# Substitutions in a minibinder against a hemerythrin domain protein

The binder covers a helical surface near the C-terminus of a hemerythrin HHE cation binding domain-containing protein from the Terrabacteria group. This surface is largely nonpolar, with arginines along its edge. All structures and binding effects here come from computation, not from measurement.

Target sequence: MTAQNSPATASDPWEMALIHRLIRRGFEQASAHVLAVGAATRAGAVAAYIGFHLDGLHAHHSSEDELIWPALRERAQLSTALISRMEEQHAGVHDAIETTRRELSVWTANPTTEASRSLAADLATIVDRLAEHLAEEEREVVPLIAAHISQAEWDHLGEVAFSKFTPQQRFTAMGELLEAARPDEAARMLAGLPAPVRVIWRLVGRRQYQRFMNSVRGA

Starting binder: MSDDDFTFNPGTPERQQEFLRQVAAKAVEGLSPEERREIARLLREADSFDDALERLADAVERYKAAR

Modelled complex:
């Protein structure tokens, strides 16, 4: 089938795969940081890293629940059961996020080996619940987004999700996105930034992200 | 830089000049007086706000890479 014979698409949601890779990588890295030698001495930085990924996952799902799912229910009515399943899966992930936030607070106050194992188990639960959810979303929902959600609406979703981060977390978000990106994705993402944002990243944000990650890793 | 700078959208020439001044002041920290003078020249020669920003970033990255 040539492009001329393909159904018209409303958007190119190429970022979904990148965001999902960031999420998978982030929670796997978080578990590794909690269990790493010296994690207790770096507990503040490790906790900030975990908090960023908990906040990011919540923001990602909230933006979909608030902006995308209602539009898909209206515009892709034959897929309502799929959208309801996605919402239910988000609720399960949210419960795991809330459990992990409580355990993170406990671990931060007293980062014993036992607390580290408990927190790593909570992070693993998030990973387990995400595995089927993200795969099904990529397979079944992304095509619906491409068909029914305009490019402007898709771009707005990203702005809303990003707006939920603190300013410091926005530098972390940029760095984590670039770490998860394939080279072509990184180039595409950077090329799409307004020059002021790209320059702030190049001159300030990248160094701040590297310093933060050094504090997390113990370098 | 303020919390608003990462989402900054400076529409007016006055706001653009102020943004450029703030970013440049931060970016040139640690550079020599000679390097700072060259950057000032590059910014004066820029064709637009976006060109000035790109020149600033390129020059600063060059000078810091040489360390």
């Amino acid at each position: 089938m040539t492009a001329q014979n393909s159904p018209a698409t409303a958007s190119d949601p190429w970022e979904m795969a990148l965001i999902h890779r960031l999420i998978r990588r982030g929670f796997e890295q978080a578990s590794a940081h909690v269990l790493a030698v010296g994690a207790a001495t770096r507990a503040g930085a490790v906790a900030a890293y975990i908090g960023f990924h908990l906040d990011g996952l919540h923001a990602h799902h909230s933006s979909e629940d608030e902006l995308i799912w209602p539009a898909l229910r209206e515009r892709a009515q034959l897929s309502t059961a799929l959208i309801s399943r996605m919402e239910e899966q988000h609720a399960g992930v949210h419960d795991a996020i809330e459990t992990t936030r409580r355990e993170l607070s406990v671990w931060t106050a007293n980062p014993t080996t036992e607390a580290s194992r408990s927190l790593a188990a909570d992070l693993a639960t998030i990973v387990d619940r995400l595995a089927e959810h993200l795969a099904e979303e990529e397979r079944e929902v992304v095509p619906l987004i491409a068909a029914h959600i305009s490019q402007a609406e898709w771009d707005h979703l990203g702005e809303v999700a990003f707006s939920k981060f603190t300013p410091q977390q926005r530098f972390t978000a940029m760095g984590e996105l670039l770490e998860a990106a394939r080279p072509d994705e990184a180039a595409r993402m950077l090329a799409g930034l307004p020059a002021p944002v790209r320059v702030i990243w190049r001159l300030v944000g990248r160094r701040q992200y590297q310093r933060f990650m050094n504090s997390v890793r113990g370098a | 830089m303020s919390d608003d700078d990462f989402t900054f959208n400076p529409g007016t020439p006055e706001r653009q000049q102020e943004f450029l001044r703030q970013v440049a002041a931060k970016a040139v920290e640690g550079l020599s007086p000679e390097e700072r003078r060259e950057i000032a020249r590059l910014l004066r020669e820029a064709d637009s706000f976006d060109d000035a920003l790109e020149r600033l970033a390129d020059a600063v990255e060059r000078y810091k890479a040489a360390r």

The binder has an N-terminal loop and three helices. Substitutions always refer to its 67 residues, and any higher residue number belongs to the target. Initially, the loop touches target Pro167, Phe171 and Val204, while helices 1 and 3 cover the stretch from Ala195 to Arg207. Each design is made from, and compared with, the best design so far.

## What does p.Phe8Trp/p.Arg15Glu do to the starting binder?

Computed binding goes up, and both substitutions are carried forward. In the loop, Phe8 had no stable contact, whereas Trp8 lies against target Phe162, Arg170, Phe171, Met174, Val197 and Ile200. Position 15, in helix 1, stays off the target. The larger ring covering a mostly nonpolar patch is the likelier cause, though it is not tested alone.

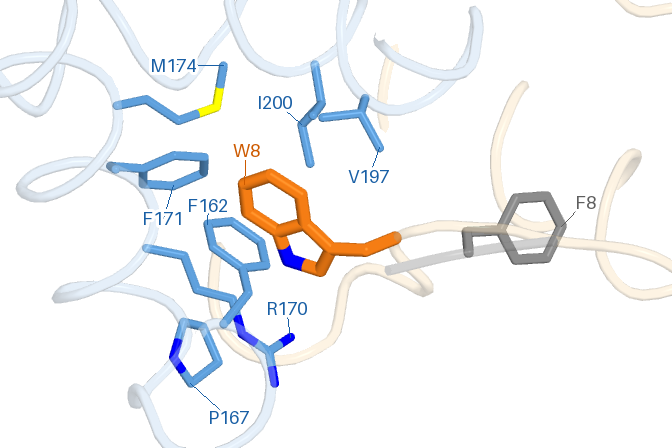
The p.Phe8Trp site with target Phe162, Phe171 and Met174, showing the old side chain in gray, the new in orange and target residues in blue. Dashes in these pictures mark polar contacts in a single prediction; the text goes by what most predictions agree on, which may be fewer bonds.

## How does p.Asp4Gln/p.Ala27Met fare?

Predicted affinity decreases. Gln4 only grazes target Pro167, which Asp4 rested against. In helix 1, Met27 keeps alanine's contact with Leu203 and adds Val204, but binder Phe6 loses Val204 and Leu56 loses Leu203. The longer side chain may displace its neighbors.

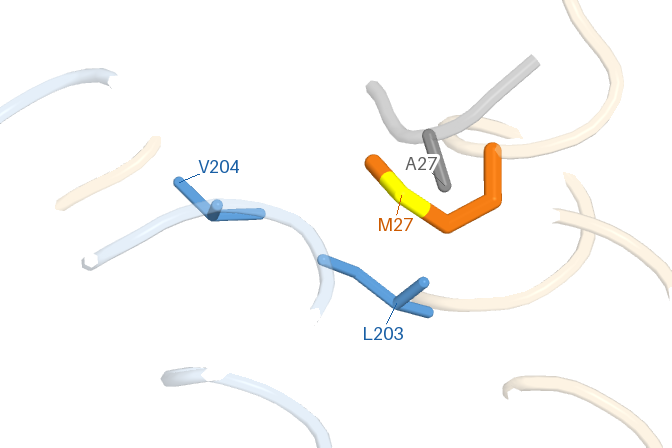
The p.Ala27Met site with target Leu203 and Val204.

## What happens with p.Asp3Glu/p.Glu61Arg?

The pair is predicted to weaken binding greatly, and the binder cannot be placed reliably. Asp3 had hydrogen-bonded to target Gln208, and Glu61 in helix 3 had formed a salt bridge with Arg202. Putting a positive charge opposite that arginine plausibly causes repulsion.

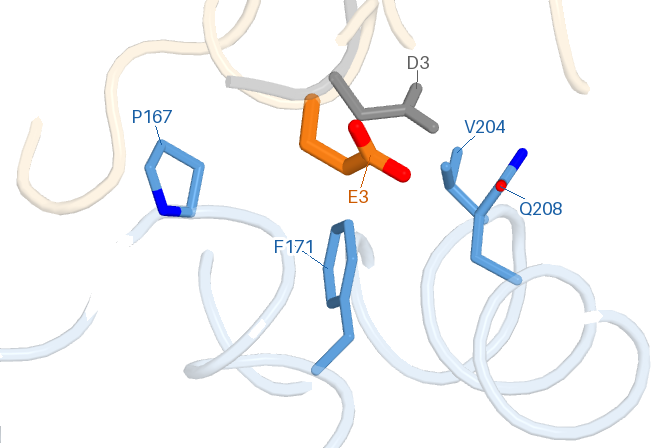
The p.Asp3Glu site with target Val204 and Gln208.

## Where does p.Asp3Glu/p.Asp4Phe/p.Ala57Val/p.Lys64Arg lead?

It brings a large predicted gain and becomes the best design so far. Phe4 trades aspartate's contact with Pro167 for target Phe171 and Val204, nonpolar partners that suit a ring. In helix 3, Val57 keeps Val199 and Leu203 but leaves Arg202. Arg64, like the lysine before it, sits near the positive Arg207, but now rests against it and hydrogen-bonds to the backbone of Leu203.

The binder also shifts: Asp5 pairs with target Arg170, Trp8 leaves that arginine, and Phe6 moves from Ile200 and Val204 toward Phe162 and Phe171. No single substitution can take the credit. Glu3 gives up the bond to Gln208 yet is tolerated, which casts suspicion on Arg61 in the previous design.

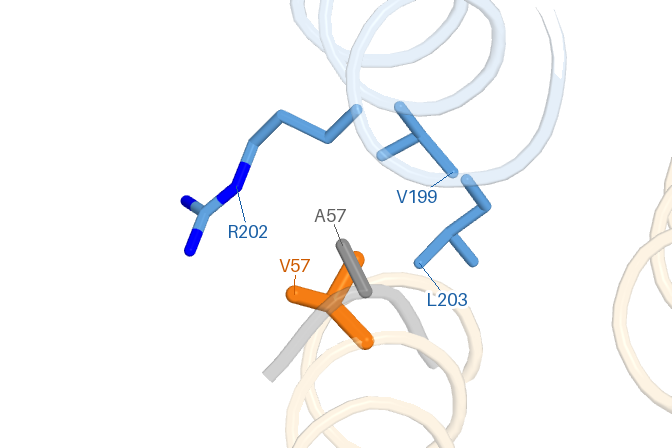
The p.Ala57Val site with target Val199, Arg202 and Leu203.

## What follows from p.Phe6Leu/p.Phe49Arg?

Computed binding goes down sharply. Leu6 retains phenylalanine's partners and adds target Arg170 and Ile200, although binder Phe4 loses Phe171. At position 49 in helix 3, arginine gives up the ring's contact with Pro196. Extra contacts evidently need not make up for lost aromatic packing.

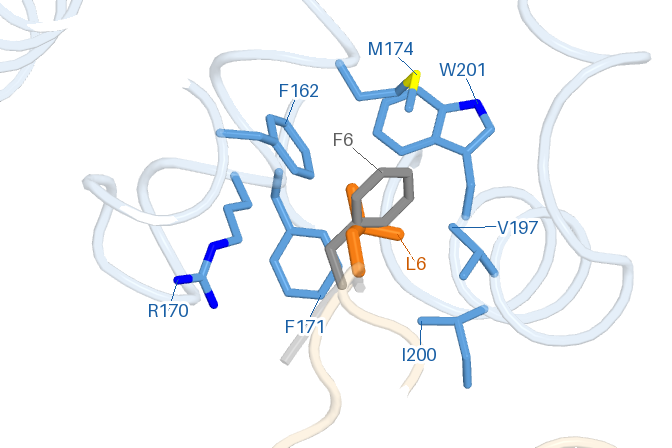
The p.Phe6Leu site with target Phe162, Phe171 and Trp201.

## How does p.Asp5Ser/p.Phe6Leu/p.Ala27Pro/p.Leu56Trp compare?

It comes out far behind in the prediction, with its placement uncertain. Serine cannot keep Asp5's salt bridge to target Arg170, and position 6 loses its ring. Ala27 and Leu56 both touched Leu203, where proline may distort helix 1 and tryptophan may crowd the interface.

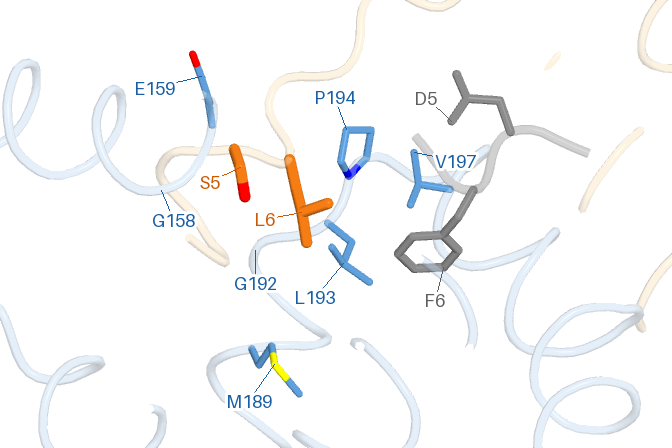
The p.Phe6Leu/p.Asp5Ser variant laid onto the earlier pose, with target Leu193, Pro194 and Val197.

## What is the effect of p.Phe6Asn/p.Pro10Trp?

Predicted affinity decreases steeply, and no dependable binding position emerges. Phe6 had nestled among target Phe162, Phe171, Met174, Val197 and Trp201, poor company for a polar amide. Replacing Pro10, which touched Pro196, may also loosen the loop.

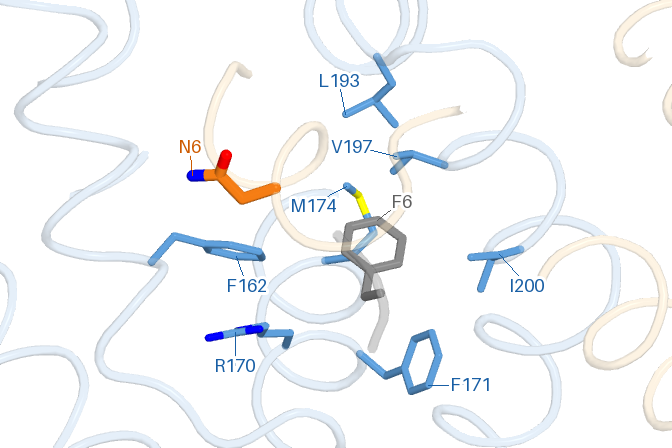
The p.Phe6Asn variant laid onto the earlier pose, with target Phe162, Phe171 and Met174.

## What does p.Leu53Tyr/p.Arg64Thr change?

The result is a large predicted loss, with no trustworthy model of the complex. Leu53 in helix 3 had fitted against target Ala195, Pro196 and Val199, where tyrosine may be too bulky. Threonine is probably too short to reproduce Arg64's bond to the Leu203 backbone.

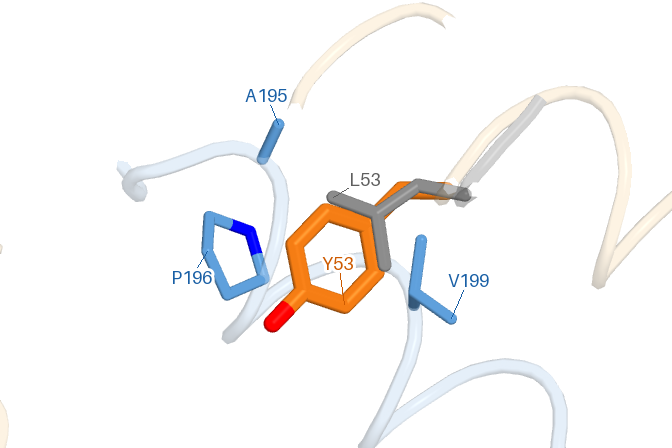
The p.Leu53Tyr site with target Ala195, Pro196 and Val199.

## How does p.Asp5Asn/p.Asn9Gly/p.Ala40Glu/p.Val57Ala turn out?

Computed binding goes down a long way. Neutral Asn5 loses the salt bridge and only brushes target Arg170, Gly9 drops asparagine's contact with Pro194, and position 40 in helix 2 stays off the target. Ala57 keeps valine's partners and adds Arg202. Binder Glu54 gains salt bridges to Arg198 and Arg202, apparently too little to offset the losses, which include Phe4's contact with Phe171.

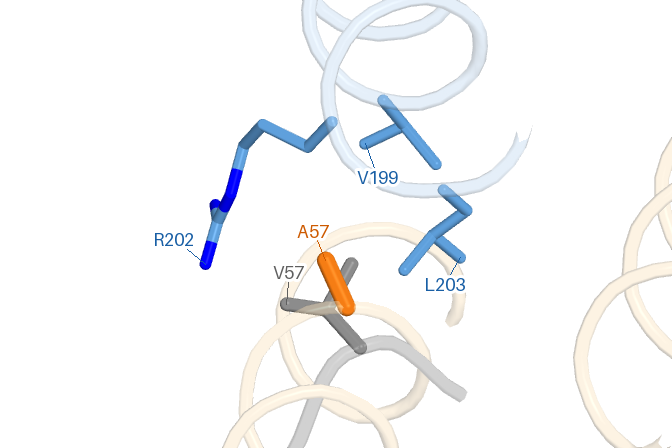
The p.Val57Ala site with target Val199, Arg202 and Leu203.

## What about p.Leu53Tyr/p.Arg64Lys?

This pair falls far behind in the prediction, and where it sits is unclear. Lysine keeps the charge but lacks the guanidinium group of Arg64, which met target Leu203 and Arg207. Since earlier designs accommodated Lys64, tyrosine crowding Leu53's place by Pro196 is the stronger suspect.

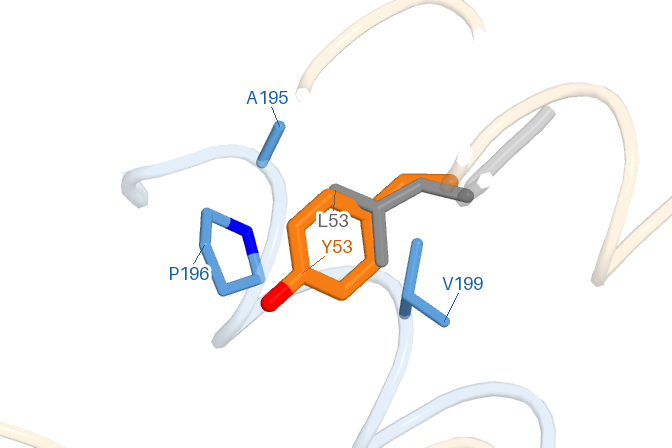
The p.Leu53Tyr site beside target Ala195, Pro196 and Val199.

## What comes of p.Val57Ala/p.Ala65Arg?

Predicted affinity decreases. Ala57 touches target Val199 and Leu203 as valine did, perhaps less snugly, and position 65 in helix 3 makes no lasting contact either way. In the loop, Asp5 loses Arg170 while Trp8 gains it. The contacts leave the cause unclear.

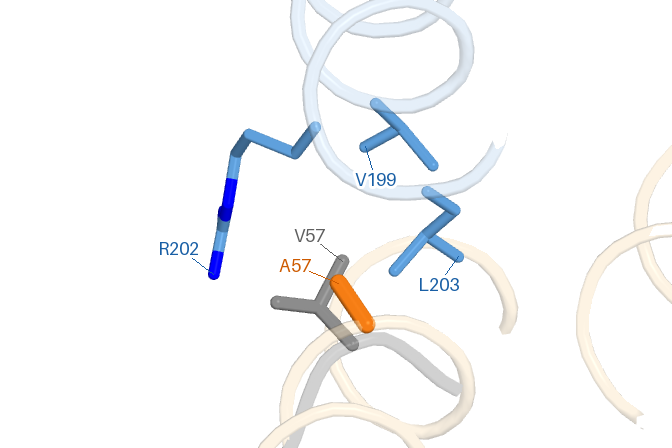
The p.Val57Ala site beside target Val199 and Leu203.

## How does p.Asp5Trp/p.Phe6Met/p.Thr7Tyr/p.Ala27Tyr perform?

It is predicted to weaken binding severely, leaving the binder's position unresolved. The loop loses the charge that paired with target Arg170 and the ring that met Phe171. Tyrosines replace small residues beside Phe162 and Leu203, so crowding may contribute.

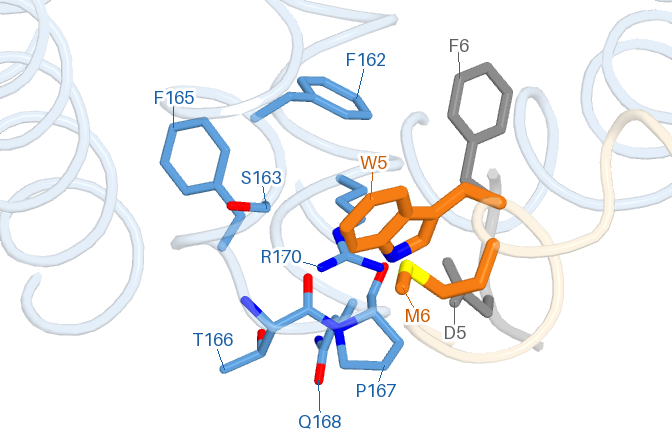
The p.Phe6Met/p.Asp5Trp variant laid onto the earlier pose, with target Phe162, Pro167 and Arg170.

## What does p.Phe19Trp/p.Lys26Ala/p.Phe49Tyr/p.Arg64Tyr bring?

It brings a heavy predicted loss and no reliable placement. Phe19 in helix 1 and Phe49 both touched target Pro196, where larger rings may not fit. Alanine shortens the side chain that reached Val204 from position 26, and Arg64's grip on Leu203 is presumably lost.

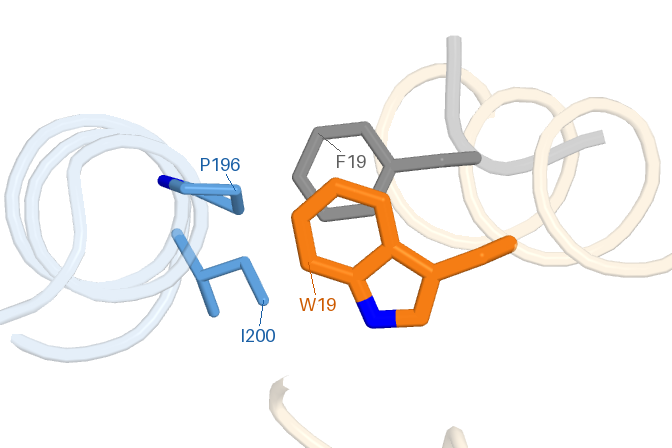
The p.Phe19Trp site with target Pro196 and Ile200.

## Where does p.Val57Ala/p.Glu61Ala land?

It lands far behind in the prediction. Ala57 keeps target Leu203 but loses Val199, while Ala61 cannot form glutamate's salt bridge and scarcely reaches Arg202. The drop exceeds that of p.Val57Ala/p.Ala65Arg, suggesting that the acid matters.

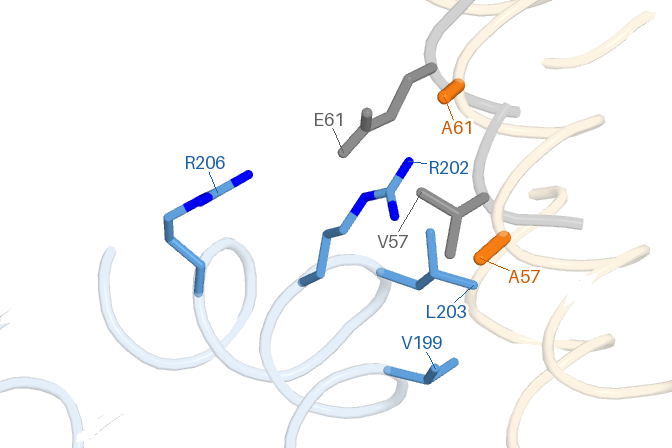
The p.Val57Ala/p.Glu61Ala sites with target Val199, Arg202 and Leu203.

## What results from p.Phe4Asp/p.Ala27Leu?

Computed binding goes down markedly, and the modelled arrangement is unreliable. Aspartate replaces the ring that lay against target Phe171 and Val204. Leucine adds bulk where Ala27 met Leu203, and either change could be responsible.

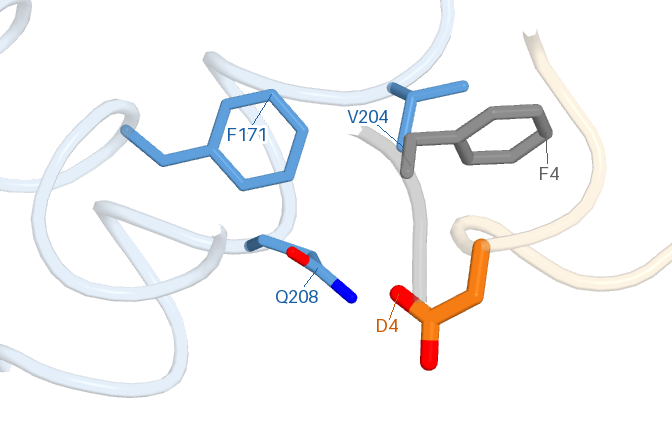
The p.Phe4Asp site with target Phe171, Val204 and Gln208.

## How does p.Phe6Met/p.Phe49Leu affect the interface?

Predicted affinity decreases greatly. Met6 keeps phenylalanine's partners and adds target Arg170, but Leu49 no longer holds Pro196. Binder Pro10 also loses Pro196, and Phe4 loses Phe171. Nonpolar character alone seems insufficient, and ring shape may matter at one or both positions.

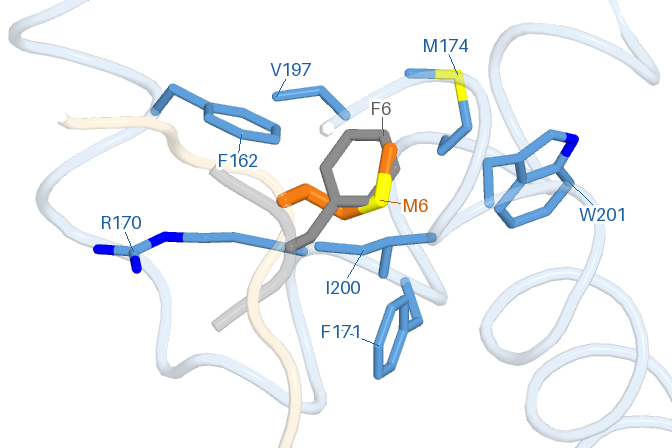
The p.Phe6Met site with target Phe162, Phe171 and Trp201.

## What happens under p.Glu3Asp/p.Asp5Gly/p.Trp8Phe/p.Arg64Phe?

A large predicted loss follows, with the binding position in doubt. Glu3 had no stable contact, and Trp8 only skims target Pro196, Val197 and Ile200 in the best design so far. The more evident costs are Asp5's charge beside Arg170 and Arg64's side-chain hydrogen bonding near Leu203.

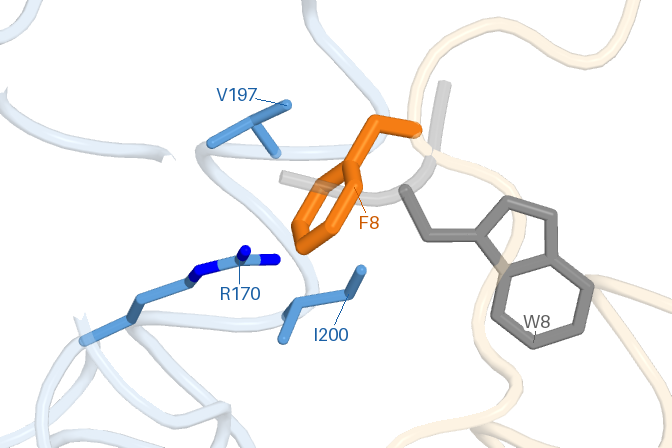
The p.Trp8Phe site with target Arg170, Val197 and Ile200.

## What does p.Thr7Asn/p.Asp58Ala do?

It is predicted to strengthen binding, and both substitutions are kept. Asn7 gives up threonine's contact with target Phe162, and position 58 in helix 3 is off the target before and after. The loop rearranges: Phe4 gains Gln208, Phe6 moves from Phe162 and Met174 to Ile200 and Val204, and Asp5 loses Arg170. The benefit may be indirect, through loop shape or alanine's preference for helices.

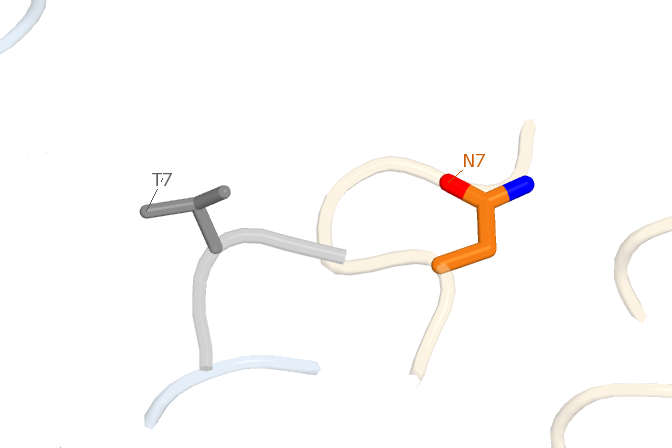
The p.Thr7Asn site, with the old binder laid onto the new pose and no target residue close enough to draw.

## Which design is best overall?

The p.Thr7Asn/p.Asp58Ala design is best, far ahead of the start in the prediction and with a confidently modelled interface. It also carries p.Phe8Trp/p.Arg15Glu and p.Asp3Glu/p.Asp4Phe/p.Ala57Val/p.Lys64Arg.

Final binder: MSEFDFNWNPGTPEEQQEFLRQVAAKAVEGLSPEERREIARLLREADSFDDALERLVAAVERYRAAR

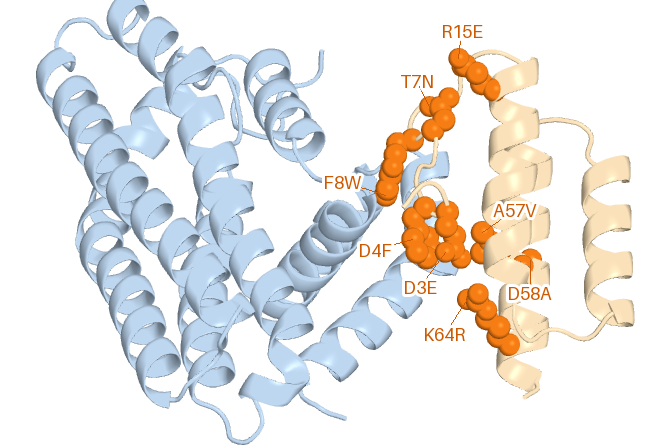
The whole final complex, with the target pale blue, the binder pale orange and side chains that differ from the start as orange spheres.

## What does this target want from a binder?

The predictions favor an aromatic loop. Binder Phe4 and Phe6 cover target Phe171 and Val204, while Trp8 ends up on the patch around Phe162, Met174 and Val197. Binder Pro10, Phe19 and Phe49 gather around target Pro196.

Along the helices, they favor compact nonpolar side chains: Ala27, Leu53, Leu56, Val57 and Val60 together cover target Ala195, Val199 and Leu203. At the edge, they favor an acid at binder position 61 facing Arg202, and arginine at 64 bonding to the Leu203 backbone. The salt bridges that binder positions 5 and 58 make in earlier designs appear dispensable.

The predictions argue against removing the rings at 4, 6 or 49, adding bulk at 27 or 53, shrinking Val57, or replacing Glu61 or Arg64. Because the substitutions always come in groups, each preference remains an inference.